Interviewer: The target is a PTS EIIB type-3 domain-containing protein from Bacillota.

Target sequence: MNILLVCAAGMSTSILVSKMKKSLEPDQQDWVIEAHPIGELSDYINNFDVVLLGPQVSHKLKGVEKEYGSYGKPIAVINSLHYGMGNGKKVVEFAIELVHKNNL

Starting minibinder: NEIEALFDALKSILKTLDAYMEVAREGGDDELWEQFADVLEDVFVLIRELRENGEDERVRRKIRRKIRKIRRYLRRGRRTVRRLKRRVRRARRQ

Structure prediction before any mutation:
Amino acid sequence: MNILLVCAAGMSTSILVSKMKKSLEPDQQDWVIEAHPIGELSDYINNFDVVLLGPQVSHKLKGVEKEYGSYGKPIAVINSLHYGMGNGKKVVEFAIELVHKNNL
Amino acid sequence: NEIEALFDALKSILKTLDAYMEVAREGGDDELWEQFADVLEDVFVLIRELRENGEDERVRRKIRRKIRKIRRYLRRGRRTVRRLKRRVRRARRQ
Repeated sequence: MNILLVCAAGMSTSILVSKMKKSLEPDQQDWVIEAHPIGELSDYINNFDVVLLGPQVSHKLKGVEKEYGSYGKPIAVINSLHYGMGNGKKVVEFAIELVHKNNL
Repeated sequence: NEIEALFDALKSILKTLDAYMEVAREGGDDELWEQFADVLEDVFVLIRELRENGEDERVRRKIRRKIRKIRRYLRRGRRTVRRLKRRVRRARRQ
């Protein structure tokens, strides 16, 4: 599974990405987790299975859904608590649930 | 303990901010949303500071002061958010 995190300029998601990678199970070690600015989304979205917005860009959700919804990828906002606490495992579980629901 | 209580307070503040930002977003009030987003970023900084340096009593005192300031700000904003929420609900019924 390839997980895309969307950040705004001046925000750091590198700690959360690192925590997410550390939480991966042995059979998930080939998963790709990357953070990219919202303005570069068209360059990257096709390489990913799920799009997670940081809470500081949550107001962009409708615009991203409108522009990229036809790509068939689930798009959602990361829970502020998990983001703020750096709970990488909960964010990975969220991504799995989103992809699972999207395939139903 | 004191450190866990401070984390619980910050978590409670995050829940309130999430609710306020949702209302501001639904109401199309970009300026209000940006104000709450700035506070959200401040809370993320406090969480990191508490995690890294929370054993220092001076750090805990500073965090407590900032929590009180944020809570007052959110309490003062409650009326504005309630008014905006009523507008959003009214528009949806029409």

All structures and effects on binding discussed here are computed, not measured. How does the binder fare with L40Y and R51K?

Designer: It scores far below the start, which remains the current lead. On binder helix 2, Leu40 rests against target Pro55, while Arg51 touches target Met85 and hydrogen-bonds to its backbone. The variant cannot be placed reliably on the target. Tyrosine may be too bulky, or lysine a poor substitute, but their effects cannot be separated.

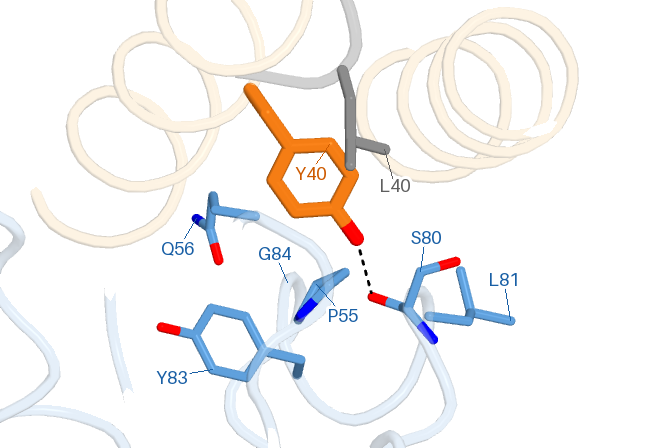
L40Y near target Pro55, Gln56 and Tyr83, with the old side chain gray, the new one orange and target residues blue. These views use one predicted model apiece and draw its polar contacts as dashes; the text follows the consensus of the predictions, so the two can differ.

Interviewer: What about K11V with I47S?

Designer: That pair is predicted to be severely damaging. Lys11, on binder helix 1, lies against target Leu81 and Met85, and Ile47, on helix 2, covers target Gly84 and Met85. No dependable bound arrangement emerges afterward. Shortening both side chains plausibly removes nonpolar cover from this patch.

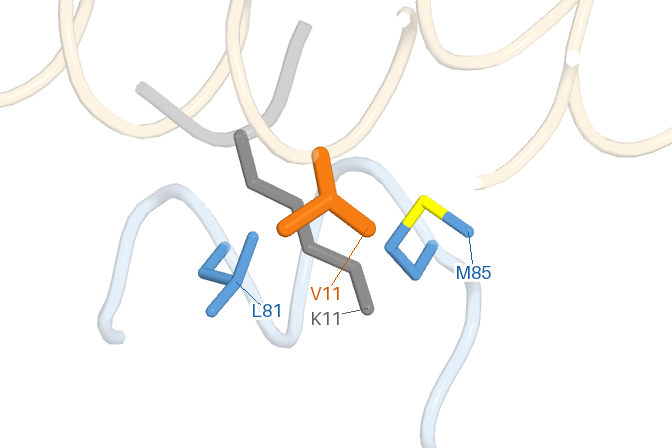
K11V beside target Leu81 and Met85.

Interviewer: And W33Y with E34Y, both on helix 2?

Designer: This is a poorer predicted binder than the start. Binder Trp33 leans on target Gln56 and His59. Tyr33 stays against His59 and hydrogen-bonds to target Gln56, Ser58 and His59. Binder Tyr34 also bonds to His59, where Glu34 has no lasting partner. Extra hydrogen bonds evidently do not guarantee improvement.

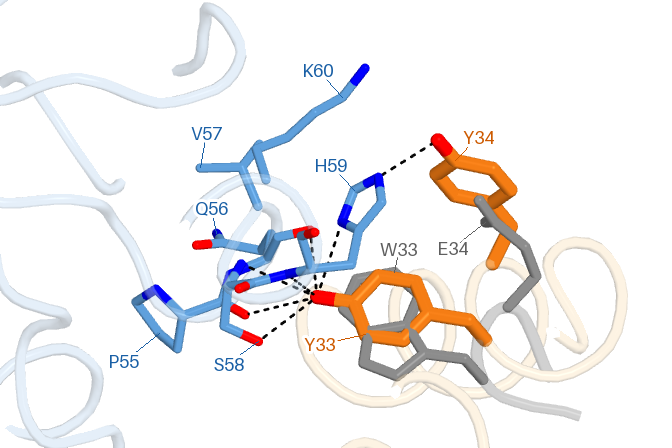
W33Y and E34Y with the target stretch from Pro55 to Lys60.

Interviewer: What does R48H do?

Designer: It scores far above the start and becomes the current lead. On binder helix 2, Arg48 makes no persistent contact, whereas His48 settles against target Ile15. A compact ring probably suits that hydrophobic side chain better than a long, charged arginine. Elsewhere, binder Trp33 gains hydrogen bonds to target His59 and the Gln56 backbone, and binder Ala37 meets Gln56.

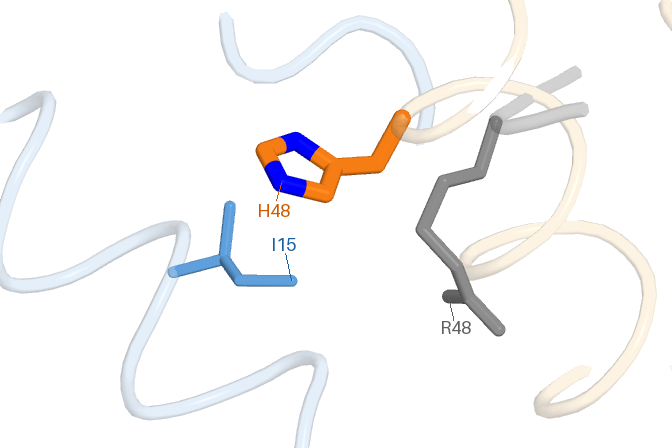
R48H next to target Ile15.

Interviewer: Suppose E34D and R51Q are added.

Designer: The pair is predicted to be advantageous, and both swaps join the current lead. Binder Arg51 sits near target Lys19, another positive charge. Neutral Gln51 hydrogen-bonds to that lysine and keeps the bond to the target Met85 backbone. Binder Glu41 also gains contact with target Ser12. Relief of repulsion is a reasonable explanation, though Asp34 may contribute despite having, like Glu34, no stable contact here.

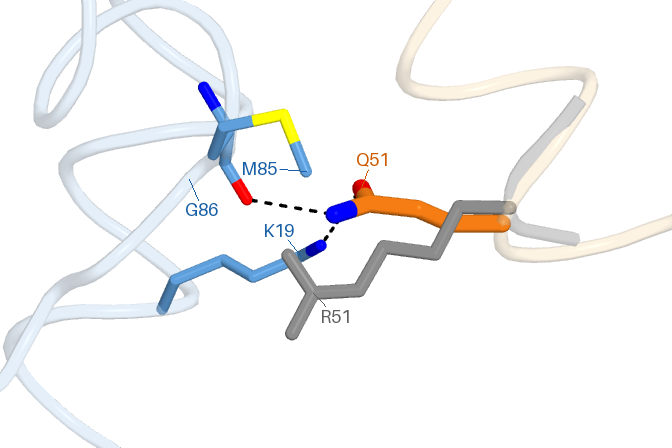
R51Q with target Lys19, Met85 and Gly86.

Interviewer: How do D18L and W33H compare with that?

Designer: Together they score below the current lead. Asp18, on binder helix 1, hydrogen-bonds to target Ser80, while leucine only grazes Ser80 and Pro55. Binder His33 touches target His59 but lacks tryptophan's hydrogen bonds and its contacts with Gln56 and Ser58. Binder Leu14, Ala37 and Leu40 also lose contacts, although Met21 reaches target Gln56. Either swap could be responsible.

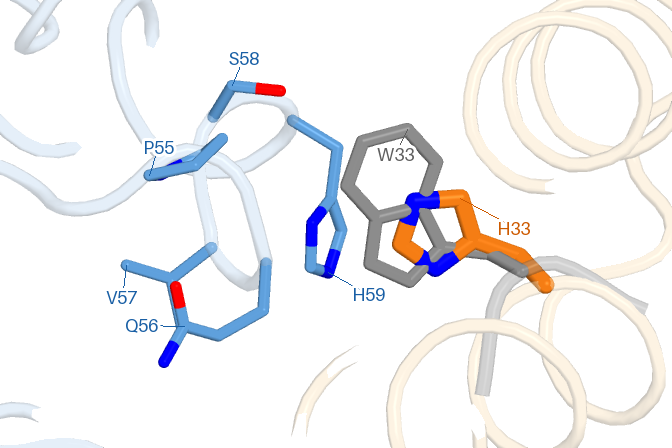
W33H beside target Gln56, Ser58 and His59.

Interviewer: What happens with L14V and W33F?

Designer: They give a better predicted binder, which takes over as the current lead. On binder helix 1, Val14 touches target Ser80 as well as Leu81, the partner of Leu14. Binder Phe33 gives up tryptophan's hydrogen bonds yet still lies against target Gln56, Ser58 and His59, and binder Asp34 now bonds to His59. The smaller side chains may fit more snugly, but neither earns the credit alone.

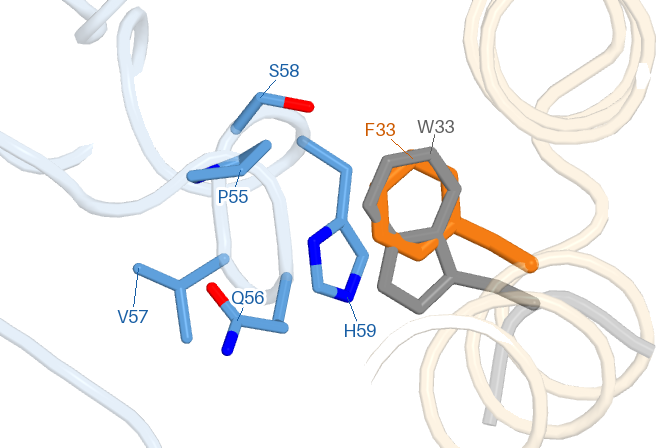
W33F with target residues Pro55 through His59.

Interviewer: From there, what about F33Y alone?

Designer: It is predicted to be damaging, so Phe33 stays. Binder Tyr33 hydrogen-bonds to target Ser58 and the backbones of Pro55 and His59, but of phenylalanine's packing partners it retains only His59. Satisfying the added hydroxyl may pull the ring away from Gln56 and Ser58.

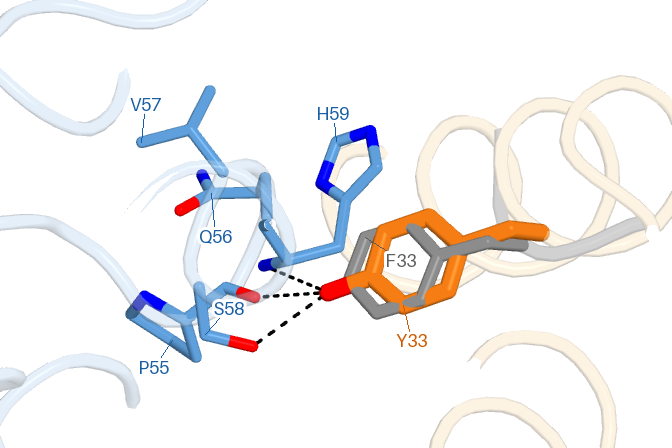
F33Y near target Pro55, Ser58 and His59.

Interviewer: And F33Q combined with Q51Y?

Designer: That variant scores far below the current lead. Binder Gln33 touches and hydrogen-bonds to target His59 alone, and binder Asp34 loses its bond there. Binder Tyr51 rests on target Met85 without glutamine's backbone hydrogen bond. Disturbing both ends of the interface could explain the size of the drop.

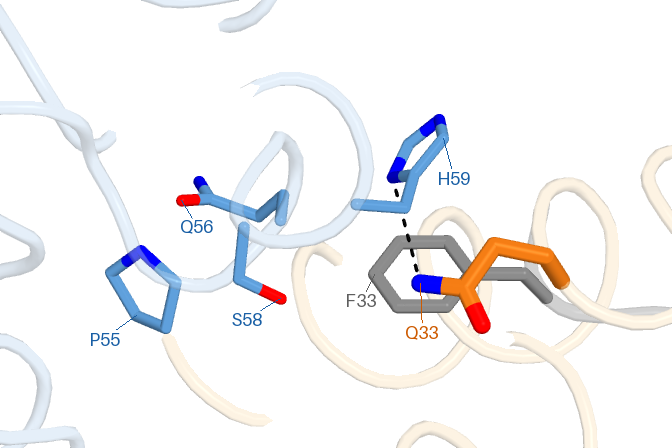
F33Q alongside target Gln56, Ser58 and His59.

Interviewer: Where does D18G with F33V land?

Designer: It is a poorer predicted binder than the current lead. Binder Gly18 has no side chain to bond with target Ser80, and Val33 reaches only target His59. Binder Met21 and Leu40 pick up contacts with target Gln56, apparently without compensating. Glycine may also loosen the helix, though its share is unknown.

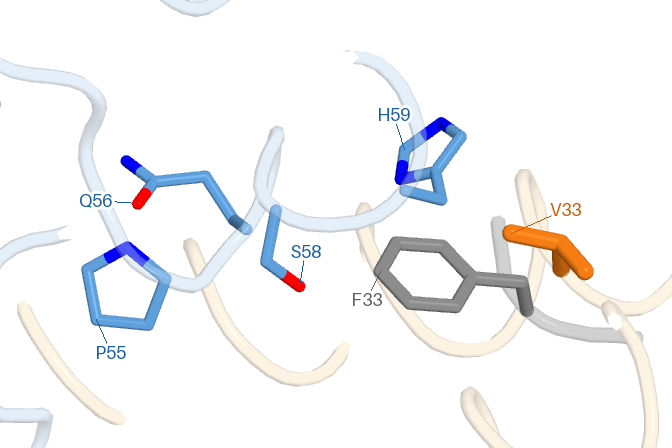
F33V with target Pro55, Gln56, Ser58 and His59.

Interviewer: What does F33L do by itself?

Designer: It scores below the current lead. Binder Leu33 keeps contact with target His59 but not Gln56 or Ser58, and the hydrogen bond from binder Asp34 disappears, while binder Leu40 meets Gln56. Hydrophobicity alone seems insufficient here, and a flat ring may follow this surface better than a branched chain.

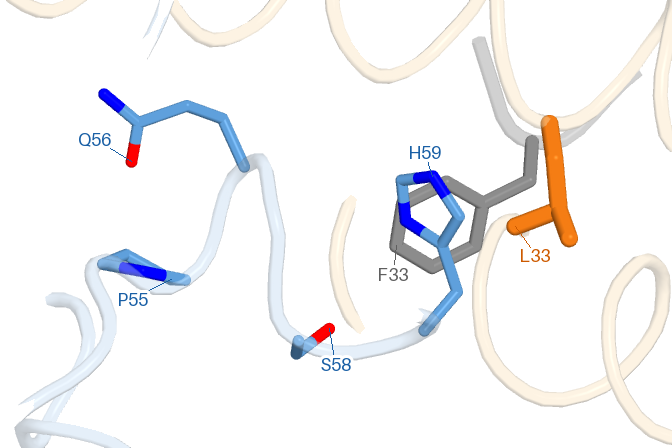
F33L next to target Gln56, Ser58 and His59.

Interviewer: And D18L on its own?

Designer: The swap is predicted to be damaging. Binder Leu18 touches target Ser80 but cannot accept a hydrogen bond as aspartate does. Binder Lys11 loses target Leu81, and binder Val14 loses both Ser80 and Leu81. This suggests that the polar link helps hold helix 1 in position.

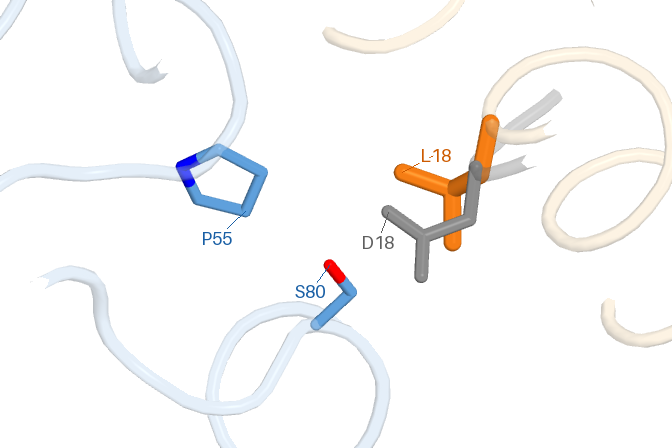
D18L beside target Pro55 and Ser80.

Interviewer: How about D34A with H48L?

Designer: They make a poorer predicted binder. Binder Leu48 contacts target Ile15, as histidine does, but Ala34 forfeits the hydrogen bond to target His59. Binder Glu41 also loses its bond to the target Met11 backbone. Those polar losses may matter, so this pair leaves open whether leucine alone would serve at position 48.

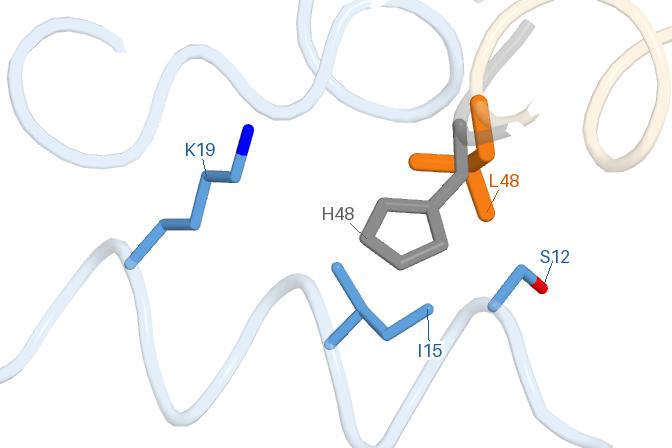
H48L with target Ser12, Ile15 and Lys19.

Interviewer: What if F33Y comes with I47L?

Designer: The combination scores below the current lead. Binder Tyr33 again trades broad ring contact for hydrogen bonds, here to target Ser58 and His59, and binder Asp34 lets go of His59. Binder Leu47 keeps target Gly84 but loses Met85. Since F33Y is unfavorable alone, the cost of I47L, if any, is unclear.

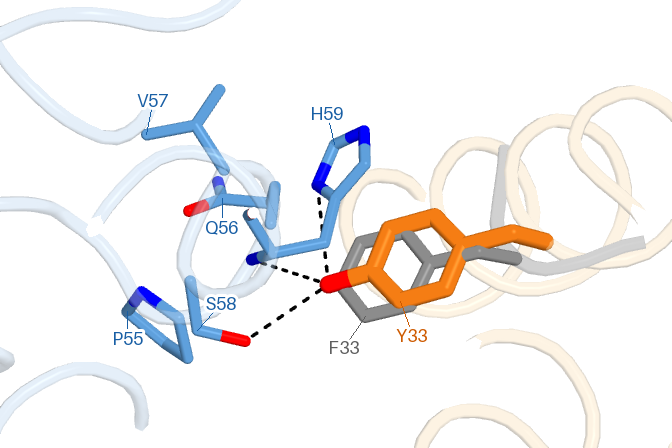
F33Y alongside the target segment from Pro55 to His59.

Interviewer: What is the effect of V14A?

Designer: It is predicted to be damaging. Binder Val14 spans target Ser80 and Leu81, and alanine holds neither, presumably because it is too short. Farther away, binder Phe33 loses target Ser58, and binder Arg25 comes near the similarly charged target Lys62.

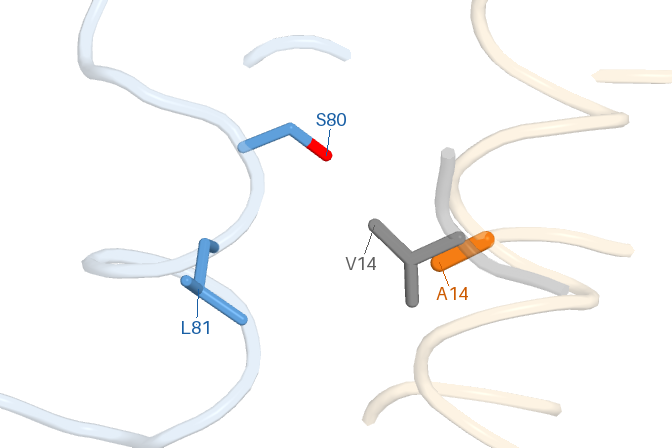
V14A near target Ser80 and Leu81.

Interviewer: And F33H?

Designer: It is predicted to be tolerated, scoring about level with the current lead, which keeps Phe33. Binder His33 rests against target His59 and hydrogen-bonds to it and Ser58, while binder Arg25 also gains a bond to Ser58. These may offset the narrower packing. Tyrosine bonds there too yet fares worse, so the ring's compactness probably matters.

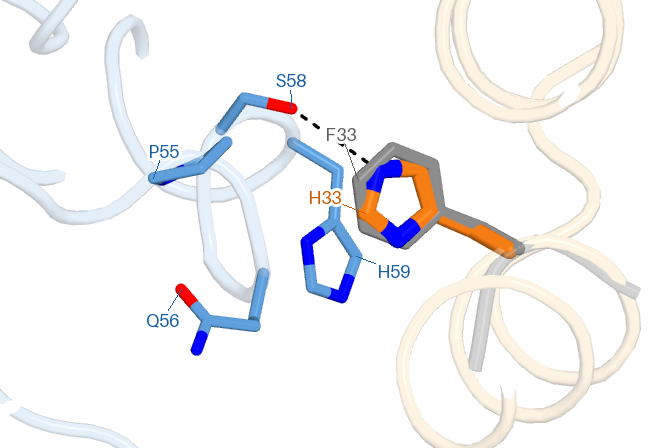
F33H beside target Ser58 and His59.

Interviewer: How does I47M fare?

Designer: It scores about the same as the current lead and is not carried forward. Binder Met47 covers target Gly84 and Met85 just as isoleucine does, suggesting some freedom of shape for a hydrophobic side chain that reaches both.

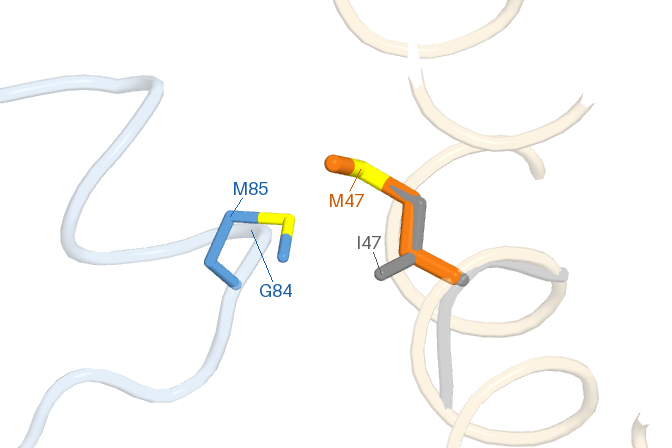
I47M with target Gly84 and Met85.

Interviewer: What about F44Q?

Designer: That is a far poorer predicted binder. Phe44, on binder helix 2, nestles among target Ser12, Pro55, Gln56, Tyr83 and Gly84. Glutamine retains only Tyr83 and Gly84, adding a hydrogen bond to the Tyr83 backbone. Binder Lys11, Phe33 and Glu41 lose contacts too. The ring appears to be an anchor, bridging separate stretches of the target chain.

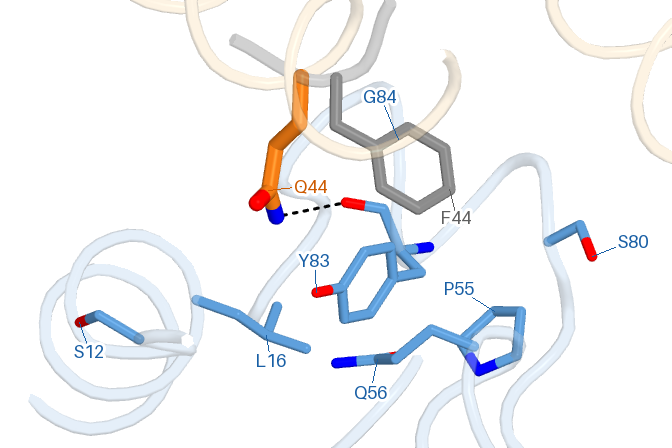
F44Q among target Ser12, Pro55, Gln56, Tyr83 and Gly84.

Interviewer: And F44S with Q51I?

Designer: The pair is predicted to be severely damaging. Binder Ser44 only brushes target Ser12, Tyr83 and Gly84. Binder Ile51 skims target Lys19 and Met85, losing the backbone hydrogen bond, and binder Phe33 and Asp34 also shed contacts. The result fits an anchoring role for Phe44, though both swaps may contribute.

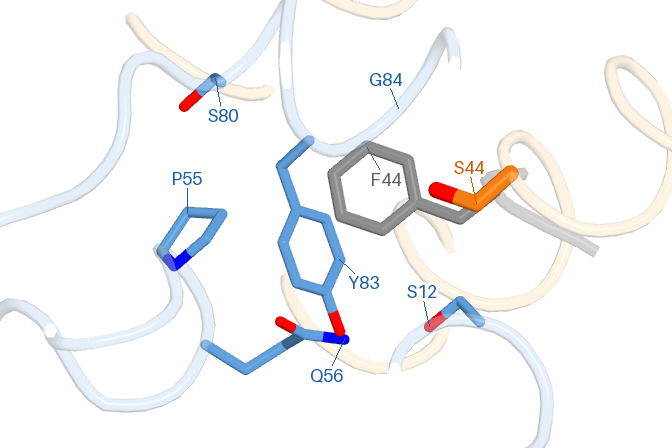
F44S surrounded by target Ser12, Pro55, Tyr83 and Gly84.

Interviewer: Which design comes out best overall?

Designer: The one carrying L14V, W33F, E34D, R48H and R51Q. It scores far above the start, and its interface is modelled with confidence.

Final sequence: NEIEALFDALKSIVKTLDAYMEVAREGGDDELFDQFADVLEDVFVLIHELQENGEDERVRRKIRRKIRKIRRYLRRGRRTVRRLKRRVRRARRQ

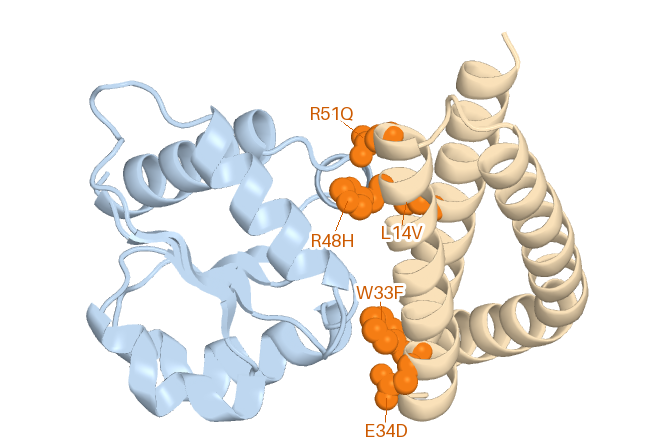
The whole final complex, with the target pale blue, the binder pale orange and side chains that differ from the start as orange spheres.

Interviewer: So what does this target want from a binder?

Designer: The predictions favor a phenylalanine at binder position 44, bridging the target regions around Ser12, Pro55 and Tyr83. Nearby, they favor isoleucine or methionine at 47 over target Gly84 and Met85, and histidine rather than arginine at 48 against target Ile15. Position 33 does best with a compact ring, phenylalanine or histidine, beside target Ser58 and His59. On helix 1, the preference is for aspartate at 18 to bond with target Ser80, and valine at 14 to reach Ser80 and Leu81.

Support for binder Gln51, bonding to the target Met85 backbone, and binder Asp34, bonding to target His59, comes only from paired swaps. Binder Glu41 hydrogen-bonds to target Met11, Ser12 and Gln56, but no variant tests it.

The predictions argue against small or polar replacements at 44, tyrosine or leucine at 33, leucine at 18 and alanine at 14. They also suggest caution with binder Lys11 and Leu40, and with positive charge near target Lys19. At positions 33 and 44, a new hydrogen bond seldom makes up for losing a well-fitted ring.